# Designing a minibinder against a Pasteurellaceae IPExxxVDY family protein

The target is an IPExxxVDY family protein from Pasteurellaceae: MKKFVGDINIFLNALGEKQGSNLILKAISIVATDFEVEYFECDNIQHTYFHFFKRGVDFVFSKNNDSEFLESIFFYVNKYNNEYYEYPFLEQLFLELDNKFTQNDLIVKFGKPEAYSDNWIRYSINNKYVHFEFNELKELSQITLFIK

The starting design is a 93-residue minibinder: MKRKRIVMTSEELIELFEMLLNSDSRDLRNAFREAIENFEKRGSFDGRAFREALEEYYEKSGQDPELSEEEIEEFISIFRHIFINIKLPRMRE

Folding the sequences together gives this model.
């Protein structure tokens, strides 16, 4: 698998960091808009969400004991979810793709995925995943970065 | 910056799902079923589509809404988080 090039690396470096870290602040500065904060707890498992509705981004933080860390980042594309605008910097996110985001385009650029299905492919980088999801028209609909 | 806090149990979540799926309101049931189908097909909960379906029902019926604006916002927030939490473990498989 070839290494990713682009803003993707800034977001990947922010995964696993504690809320308020400089690496997360750098990732937030790329999204560069207002966000809404929501807290959700189910059965004492706590999550904090930063919703960048106007940029098509979610940051999801998980709390474990007294630590709160960035567990995942969602990028929404192709106006698949009308609560969010589409992420506008997709070309900068993955510089080598040159706006070519079919499953075959990704495999040609990045090589064999770690796992795949009819509507998604996933790559593994150390303890992190990059997950590409496609809609029924085979268009990229979502990119998710998360910790294994 | 807008902040919202939701705390509930798995039992309360199941009860909420059951209430919406078996609601006496046909349009509420249909809106929620459509939201679930959308998630299964496209992998996201679309709260704007859910709200628009409910608003269309209330406009056509001419009746007072069954849910307040605050309750609708709370349901949208709850479901957004539930579906994210369902989706993440599936992505790890």
């Amino acid at each position: 698998m070839k290494k990713f090039v682009g803003d993707i690396n800034i977001f990947l470096n922010a995964l696993g960091e504690k809320q308020g870290s400089n690496l997360i602040l750098k990732a937030i500065s790329i999204v560069a808009t207002d966000f809404e904060v929501e807290y959700f707890e189910c059965d004492n498992i706590q999550h904090t969400y930063f919703h960048f509705f106007k940029r098509g981004v979610d940051f999801v933080f998980s709390k474990n004991n007294d630590s709160e860390f960035l567990e995942s980042i969602f990028f929404y594309v192709n106006k698949y979810n009308n609560e969010y605008y589409e992420y506008p910097f997709l070309e900068q996110l993955f510089l080598e793709l040159d706006n070519k985001f079919t499953q075959n385009d990704l495999i040609v650029k990045f090589g064999k995925p770690e796992a795949y299905s009819d509507n998604w492919i996933r790559y593994s980088i150390n303890n992190k995943y990059v997950h590409f999801e496609f809609n029924e028209l085979k268009e990229l609909s979502q990119i998710t970065l998360f910790i294994k | 910056m807008k902040r919202k806090r939701i705390v509930m149990t798995s039992e309360e979540l199941i009860e909420l799902f059951e209430m919406l799926l078996n609601s006496d309101s046909r349009d509420l049931r249909n809106a929620f079923r459509e939201a679930i189908e959308n998630f299964e097909k496209r992998g996201s909960f679309d709260g704007r589509a859910f709200r628009e379906a409910l608003e269309e029902y209330y406009e056509k019926s001419g009746q007072d809404p069954e849910l307040s604006e605050e309750e609708i916002e709370e349901f949208i927030s709850i479901f957004r988080h539930i579906f994210i939490n369902i989706k993440l473990p599936r992505m790890r498989e």

The site is mostly β-sheet. The binder's first strand pairs with target Val37 to Asp43, and its fourth helix crosses a surface bearing target Phe40, Tyr49, Phe74 and Phe146. The binder segment between helices 2 and 3 meets the target loop from Tyr80 to Glu83.

All structures and effects on binding described here are computed predictions, not laboratory measurements. Each variant mutates the best binder so far, called the reference, and is compared with it.

## 1. p.Lys2Thr, p.Arg3Leu, p.Phe45Leu and p.Leu88Phe

In the starting binder, Lys2 grazes target Glu36 and Val37, and Arg3 rests on target Val37. The Phe45 backbone hydrogen-bonds to target Asn81, while Leu88 lies against target Ser72 and Phe74.

Computed binding goes down sharply, and the binder cannot be placed reliably. Phenylalanine may crowd position 88, but no single mutation can be blamed.

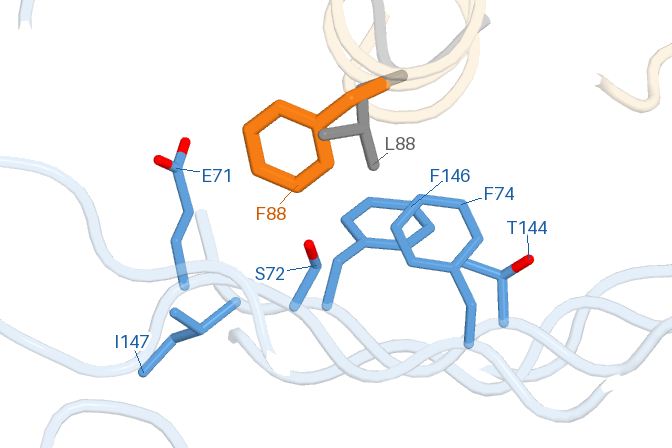
Binder p.Leu88Phe near target Ser72, Phe74 and Phe146, with the old side chain gray, the new one orange and target residues blue. Throughout, dashed lines are the polar contacts of just the one model drawn; the text follows the consensus of the predictions, so the two can differ.

## 2. p.Met1Val, p.Gly47Asn, p.Arg80Leu and p.Asn85His

Binder Met1 contacts target Phe35 and Val37, and Gly47 just reaches target Glu83. Arg80 forms salt bridges with target Glu38 and Glu83 and leans on target Phe53. Asn85 hydrogen-bonds to target Tyr49.

The combination is predicted to be very harmful, leaving the binding geometry uncertain. Leucine cannot replace the charge of Arg80, which is one plausible cause among several.

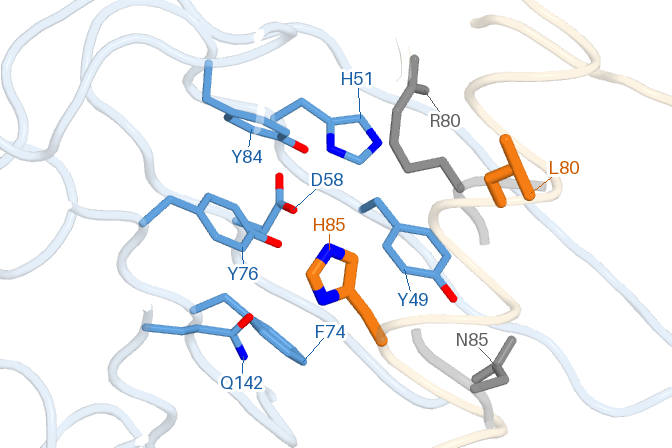
Binder p.Asn85His and p.Arg80Leu, overlaid on the reference pose, near target Tyr49, His51 and Phe74.

## 3. p.Gly47Pro

Binder Gly47 begins helix 3, in faint contact with target Glu83.

Proline is expected to hurt badly, and no dependable complex emerges. The junction may need the small size or backbone freedom of glycine.

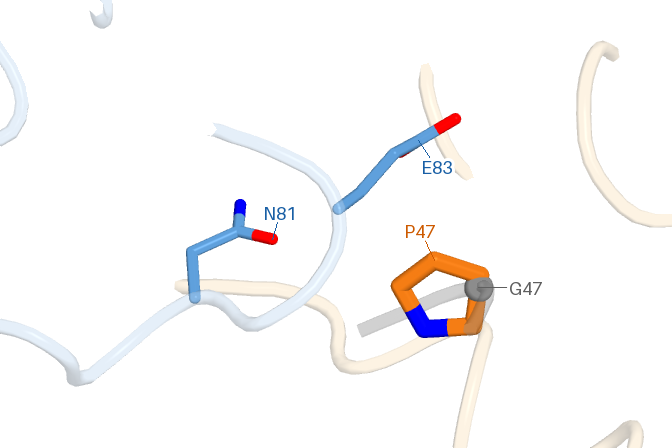
Binder p.Gly47Pro beside target Asn81 and Glu83.

## 4. p.Met91Arg

Near the end of helix 4, binder Met91 sits against target His131, Thr144 and Phe146, with a backbone hydrogen bond to target Arg122.

This mutation sends computed binding far down, with no trustworthy placement. A positive charge probably suits this partly nonpolar patch poorly, especially near target Arg122.

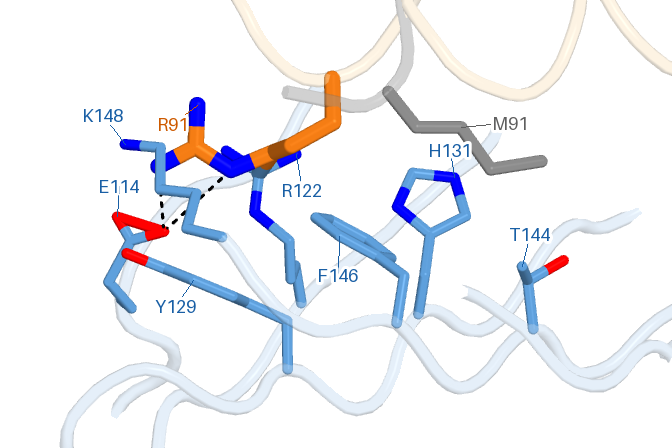
Binder p.Met91Arg among target Arg122, His131, Thr144 and Phe146.

## 5. p.Asp46Ser, p.Ile84Met, p.Leu88Ala and p.Glu93Ala

Binder Asp46 touches target Asn81 and hydrogen-bonds to target Asn82. Ile84 covers target Tyr49 and Phe74, Leu88 meets target Ser72 and Phe74, and Glu93 brushes target Arg122.

Together these mutations are predicted to be severely harmful, and the new contacts are uncertain. Weaker loop bonding and poorer packing over target Phe74 could both contribute.

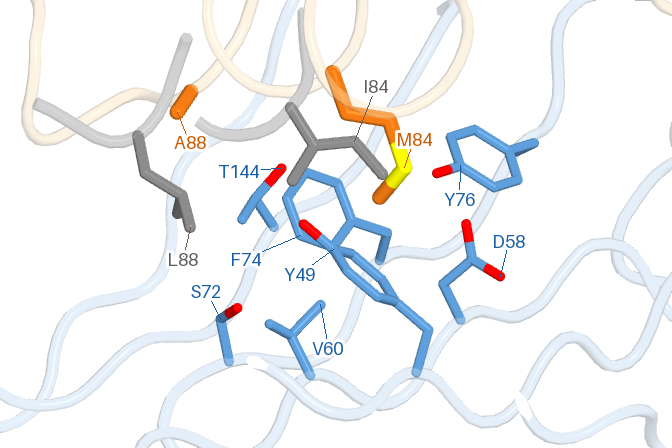
Binder p.Ile84Met and p.Leu88Ala near target Tyr49, Ser72 and Phe74.

## 6. p.Asn85Phe

Binder Asn85, in helix 4, hydrogen-bonds to target Tyr49.

Computed binding goes down steeply. The binder shifts, and Phe85 settles against target His47. The shift suggests that a large, rigid ring does not fit the original arrangement.

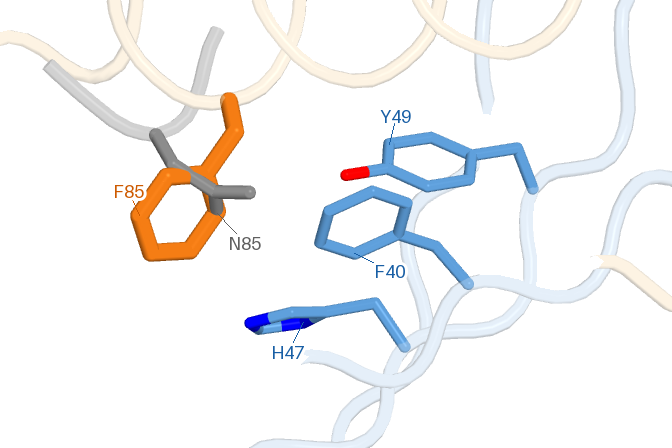
Binder p.Asn85Phe near target Phe40, His47 and Tyr49.

## 7. p.Asp46Thr

Binder loop residue Asp46 nestles against target Asn81 and Asn82, hydrogen-bonding to the latter's side chain and backbone.

Threonine is expected to hurt greatly and yields no reliable arrangement. Being neutral and β-branched, it probably cannot reproduce the carboxylate's hydrogen bonds.

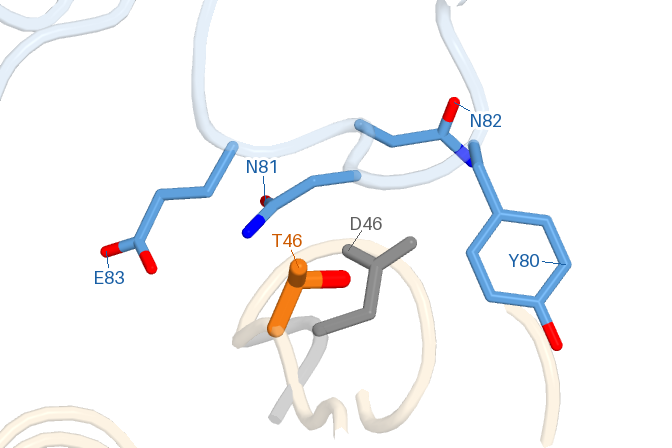
Binder p.Asp46Thr beside target Tyr80, Asn81, Asn82 and Glu83.

## 8. p.Gly47Lys

Binder Gly47 has no side chain and only skims target Glu83.

Lysine is predicted to be very harmful, and the binder's position becomes unclear. Any attraction to the glutamate seems insufficient to offset the loss of glycine's compactness or flexibility.

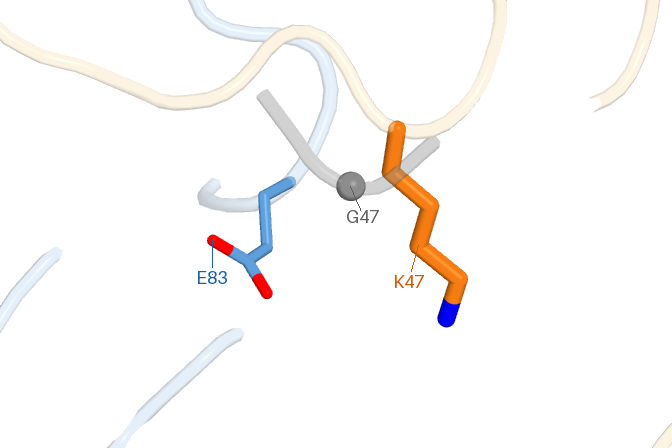
Binder p.Gly47Lys beside target Glu83.

## 9. p.Ile6Tyr

In the binder's strand, Ile6 makes backbone hydrogen bonds with target Tyr39 and Glu41 and rests on target Phe40.

Computed binding goes up, and this variant becomes the reference. Tyr6 keeps those contacts, and binder Leu13 now also reaches target Phe40. The larger aromatic side chain may improve packing there without disturbing the strand pairing.

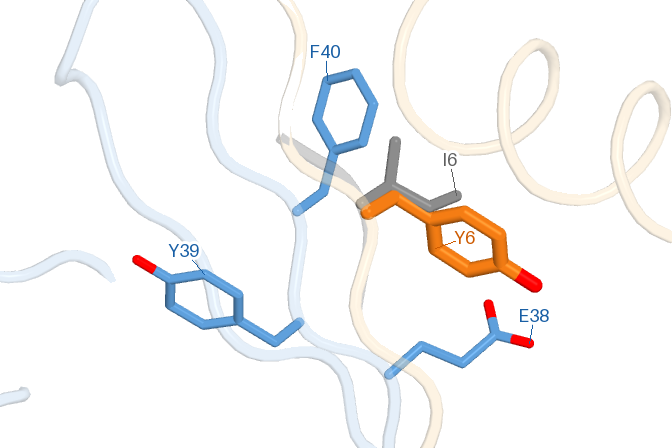
Binder p.Ile6Tyr near target Glu38, Tyr39 and Phe40.

## 10. p.Gly47Pro

In the reference carrying Tyr6, binder Gly47 lightly touches target Asn81 and Glu83.

Proline is again expected to hurt badly, with no well-defined complex. The strand mutation apparently does nothing to relax the demands on this junction.

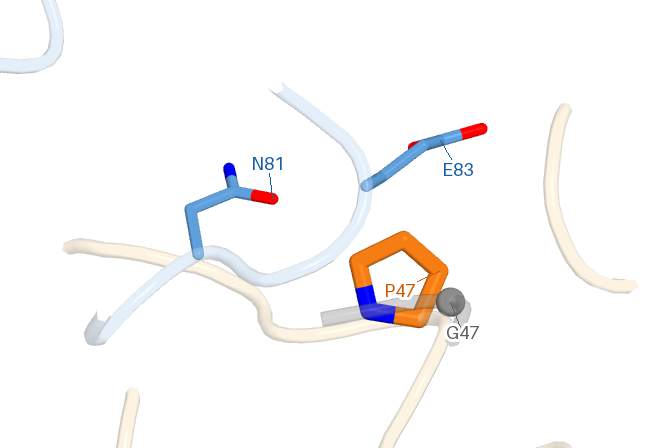
Binder p.Gly47Pro near target Asn81 and Glu83.

## 11. p.Arg3Glu, p.His81Met, p.Asn85Leu and p.Met91Leu

Binder Arg3 contacts target Val37. His81 hydrogen-bonds to target Glu38 and His51 and lies against target Phe40 and Tyr49, while Asn85 bonds to that tyrosine. Met91 touches target Phe74, His131, Thr144 and Phe146, and its backbone bonds to target Arg122.

The set is predicted to be helpful, and all four mutations enter the reference.

Met81 gives up the histidine's hydrogen bonds but fits against target Glu38, Phe40 and Tyr49, adding a backbone hydrogen bond to the tyrosine. Leu85 meets target Phe40, His47 and Tyr49. Leu91 keeps the methionine's contacts except target Phe74, and Glu3 only grazes target Val37. Elsewhere, binder Arg80 gains target His51 and binder Ile82 gains target Phe40, while binder Leu13 leaves target Phe40 and Cys42.

Better nonpolar coverage of the aromatic patch is a reasonable explanation, although the individual contributions cannot be separated.

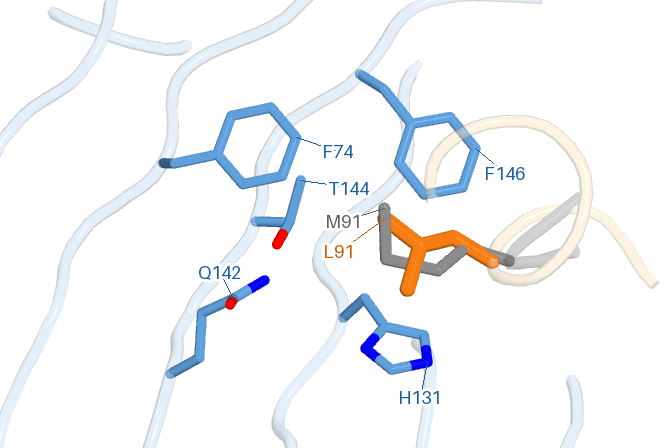
Binder p.Met91Leu near target Phe74, His131, Thr144 and Phe146.

## 12. p.Gly47Pro

With helix 4 revised, binder Gly47 still makes marginal contact with target Glu83.

Computed binding goes down by a wide margin. This time the binder can be placed: Pro47 presses on target Glu83, but binder Arg42 loses its backbone hydrogen bond to target Tyr80, and Asp46 no longer rests on target Asn81. Proline appears to distort the neighbouring loop.

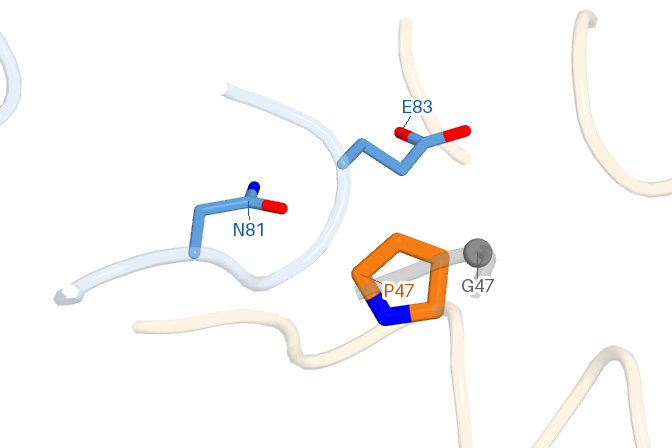
Binder p.Gly47Pro alongside target Asn81 and Glu83.

## 13. p.Pro89Arg

Binder Pro89 lies within helix 4 and has no persistent contact with the target.

Arginine is expected to help, and it joins the reference. It too lacks a lasting target contact. However, the binder's Gly47 backbone gains a hydrogen bond to target Glu83, and Leu88 gains packing against target Ser72. Binder Arg48 loses contact with target Glu83, and Lys87 loses hydrogen bonds to target Tyr80 and Gln142.

These mixed changes do not clearly explain the result. Proline cannot donate a backbone hydrogen bond, so replacing it may steady the helix.

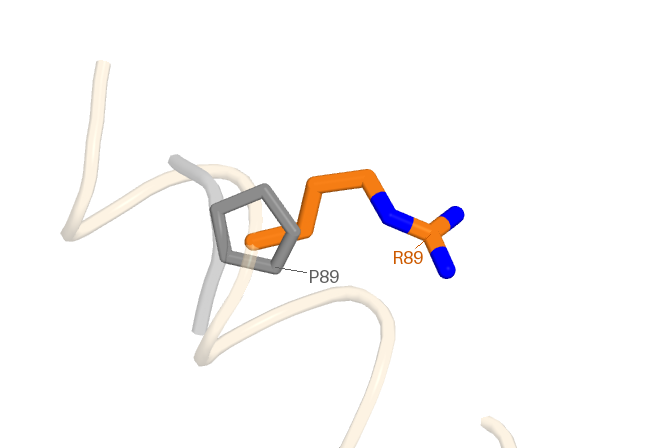
Binder p.Pro89Arg, with no target residue near enough to draw.

## 14. p.Lys2Ala, p.Leu13Phe, p.Phe45Gln and p.Met81Thr

Binder Lys2 now pairs through its backbone with target Val37, and Leu13 brushes target Cys42. The Phe45 backbone bonds to target Asn81, and Met81 lies on target Glu38, Phe40 and Tyr49.

This variant is predicted to be strongly harmful. Ala2 keeps the pairing and touches target Glu36. Thr81 retains the aromatic contacts and hydrogen-bonds to target Glu38. Neither Phe13 nor Gln45 holds a target contact. Binder Ser44 and Asp46 lose hydrogen bonds to target Asn81 and Asn82, respectively, and Arg80 leaves target His51. A loosened loop may be responsible, though no mutation is tested alone.

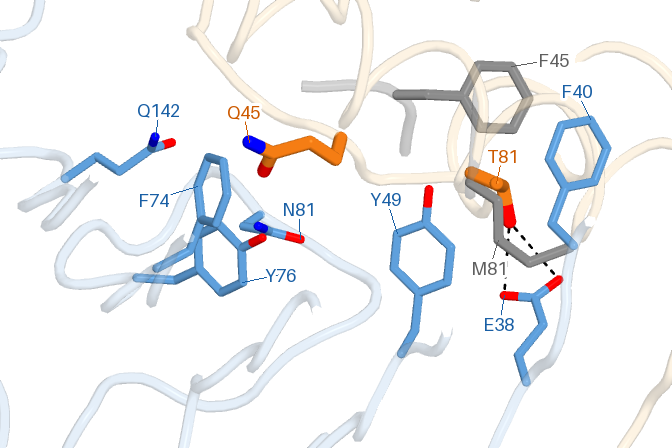
Binder p.Met81Thr and p.Phe45Gln near target Glu38, Phe40, Tyr49 and Asn81.

## 15. p.Glu3Asn

In the reference, binder strand residue Glu3 leans on target Tyr39.

Asparagine is predicted to be harmless but brings no clear gain, so the reference stays. Asn3 only skims target Val37 and Tyr39, and binder Met1 loses contact with target Val37. These peripheral contacts probably contribute little.

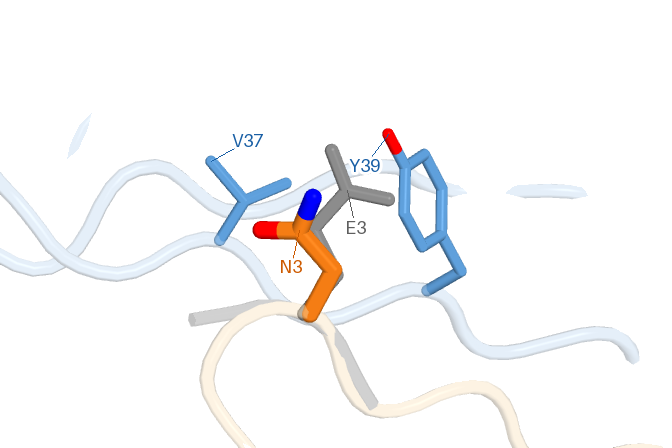
Binder p.Glu3Asn near target Val37 and Tyr39.

## The resulting design and what the predictions favor

The best design is variant 13: MKEKRYVMTSEELIELFEMLLNSDSRDLRNAFREAIENFEKRGSFDGRAFREALEEYYEKSGQDPELSEEEIEEFISIFRMIFILIKLRRLRE

It carries p.Arg3Glu, p.Ile6Tyr, p.His81Met, p.Asn85Leu, p.Pro89Arg and p.Met91Leu. Its interface is modelled with confidence, and its predicted binding is far better than that of the starting design.

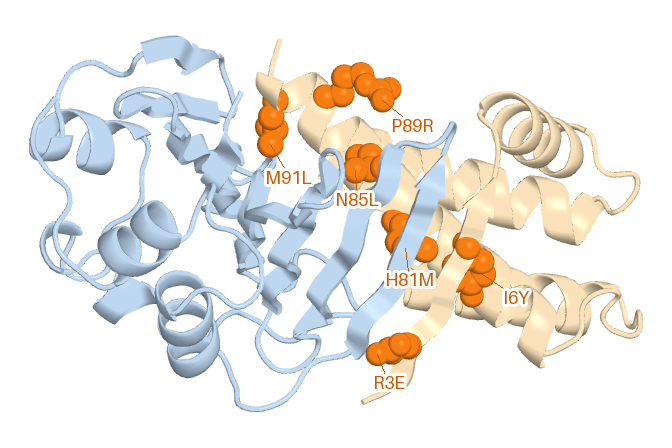
The whole final complex, with the target pale blue, the binder pale orange and side chains that differ from the start as orange spheres.

Along target Val37 to Asp43, the predictions favor backbone pairing through binder positions 2, 4, 6 and 8. Tyrosine is preferred to isoleucine at position 6, over target Phe40, while position 3 accepts either glutamate or asparagine.

At the target loop from Tyr80 to Glu83, they favor keeping binder Asp46 for its hydrogen bonds and Gly47, probably for its size or flexibility. Threonine at 46 and proline or lysine at 47 are strongly disfavored.

Across the target sheet, they favor a helix with nonpolar, nonaromatic side chains: binder Met81, Ile84, Leu85, Leu88 and Leu91. Around these, binder Arg80 pairs with target Glu38 and Glu83, Lys87 with target Glu133, and Arg92 with target Glu71, although no variant isolates these salt bridges. Within this helix, the predictions favor arginine over proline at 89 and argue against phenylalanine at 85 or arginine at 91.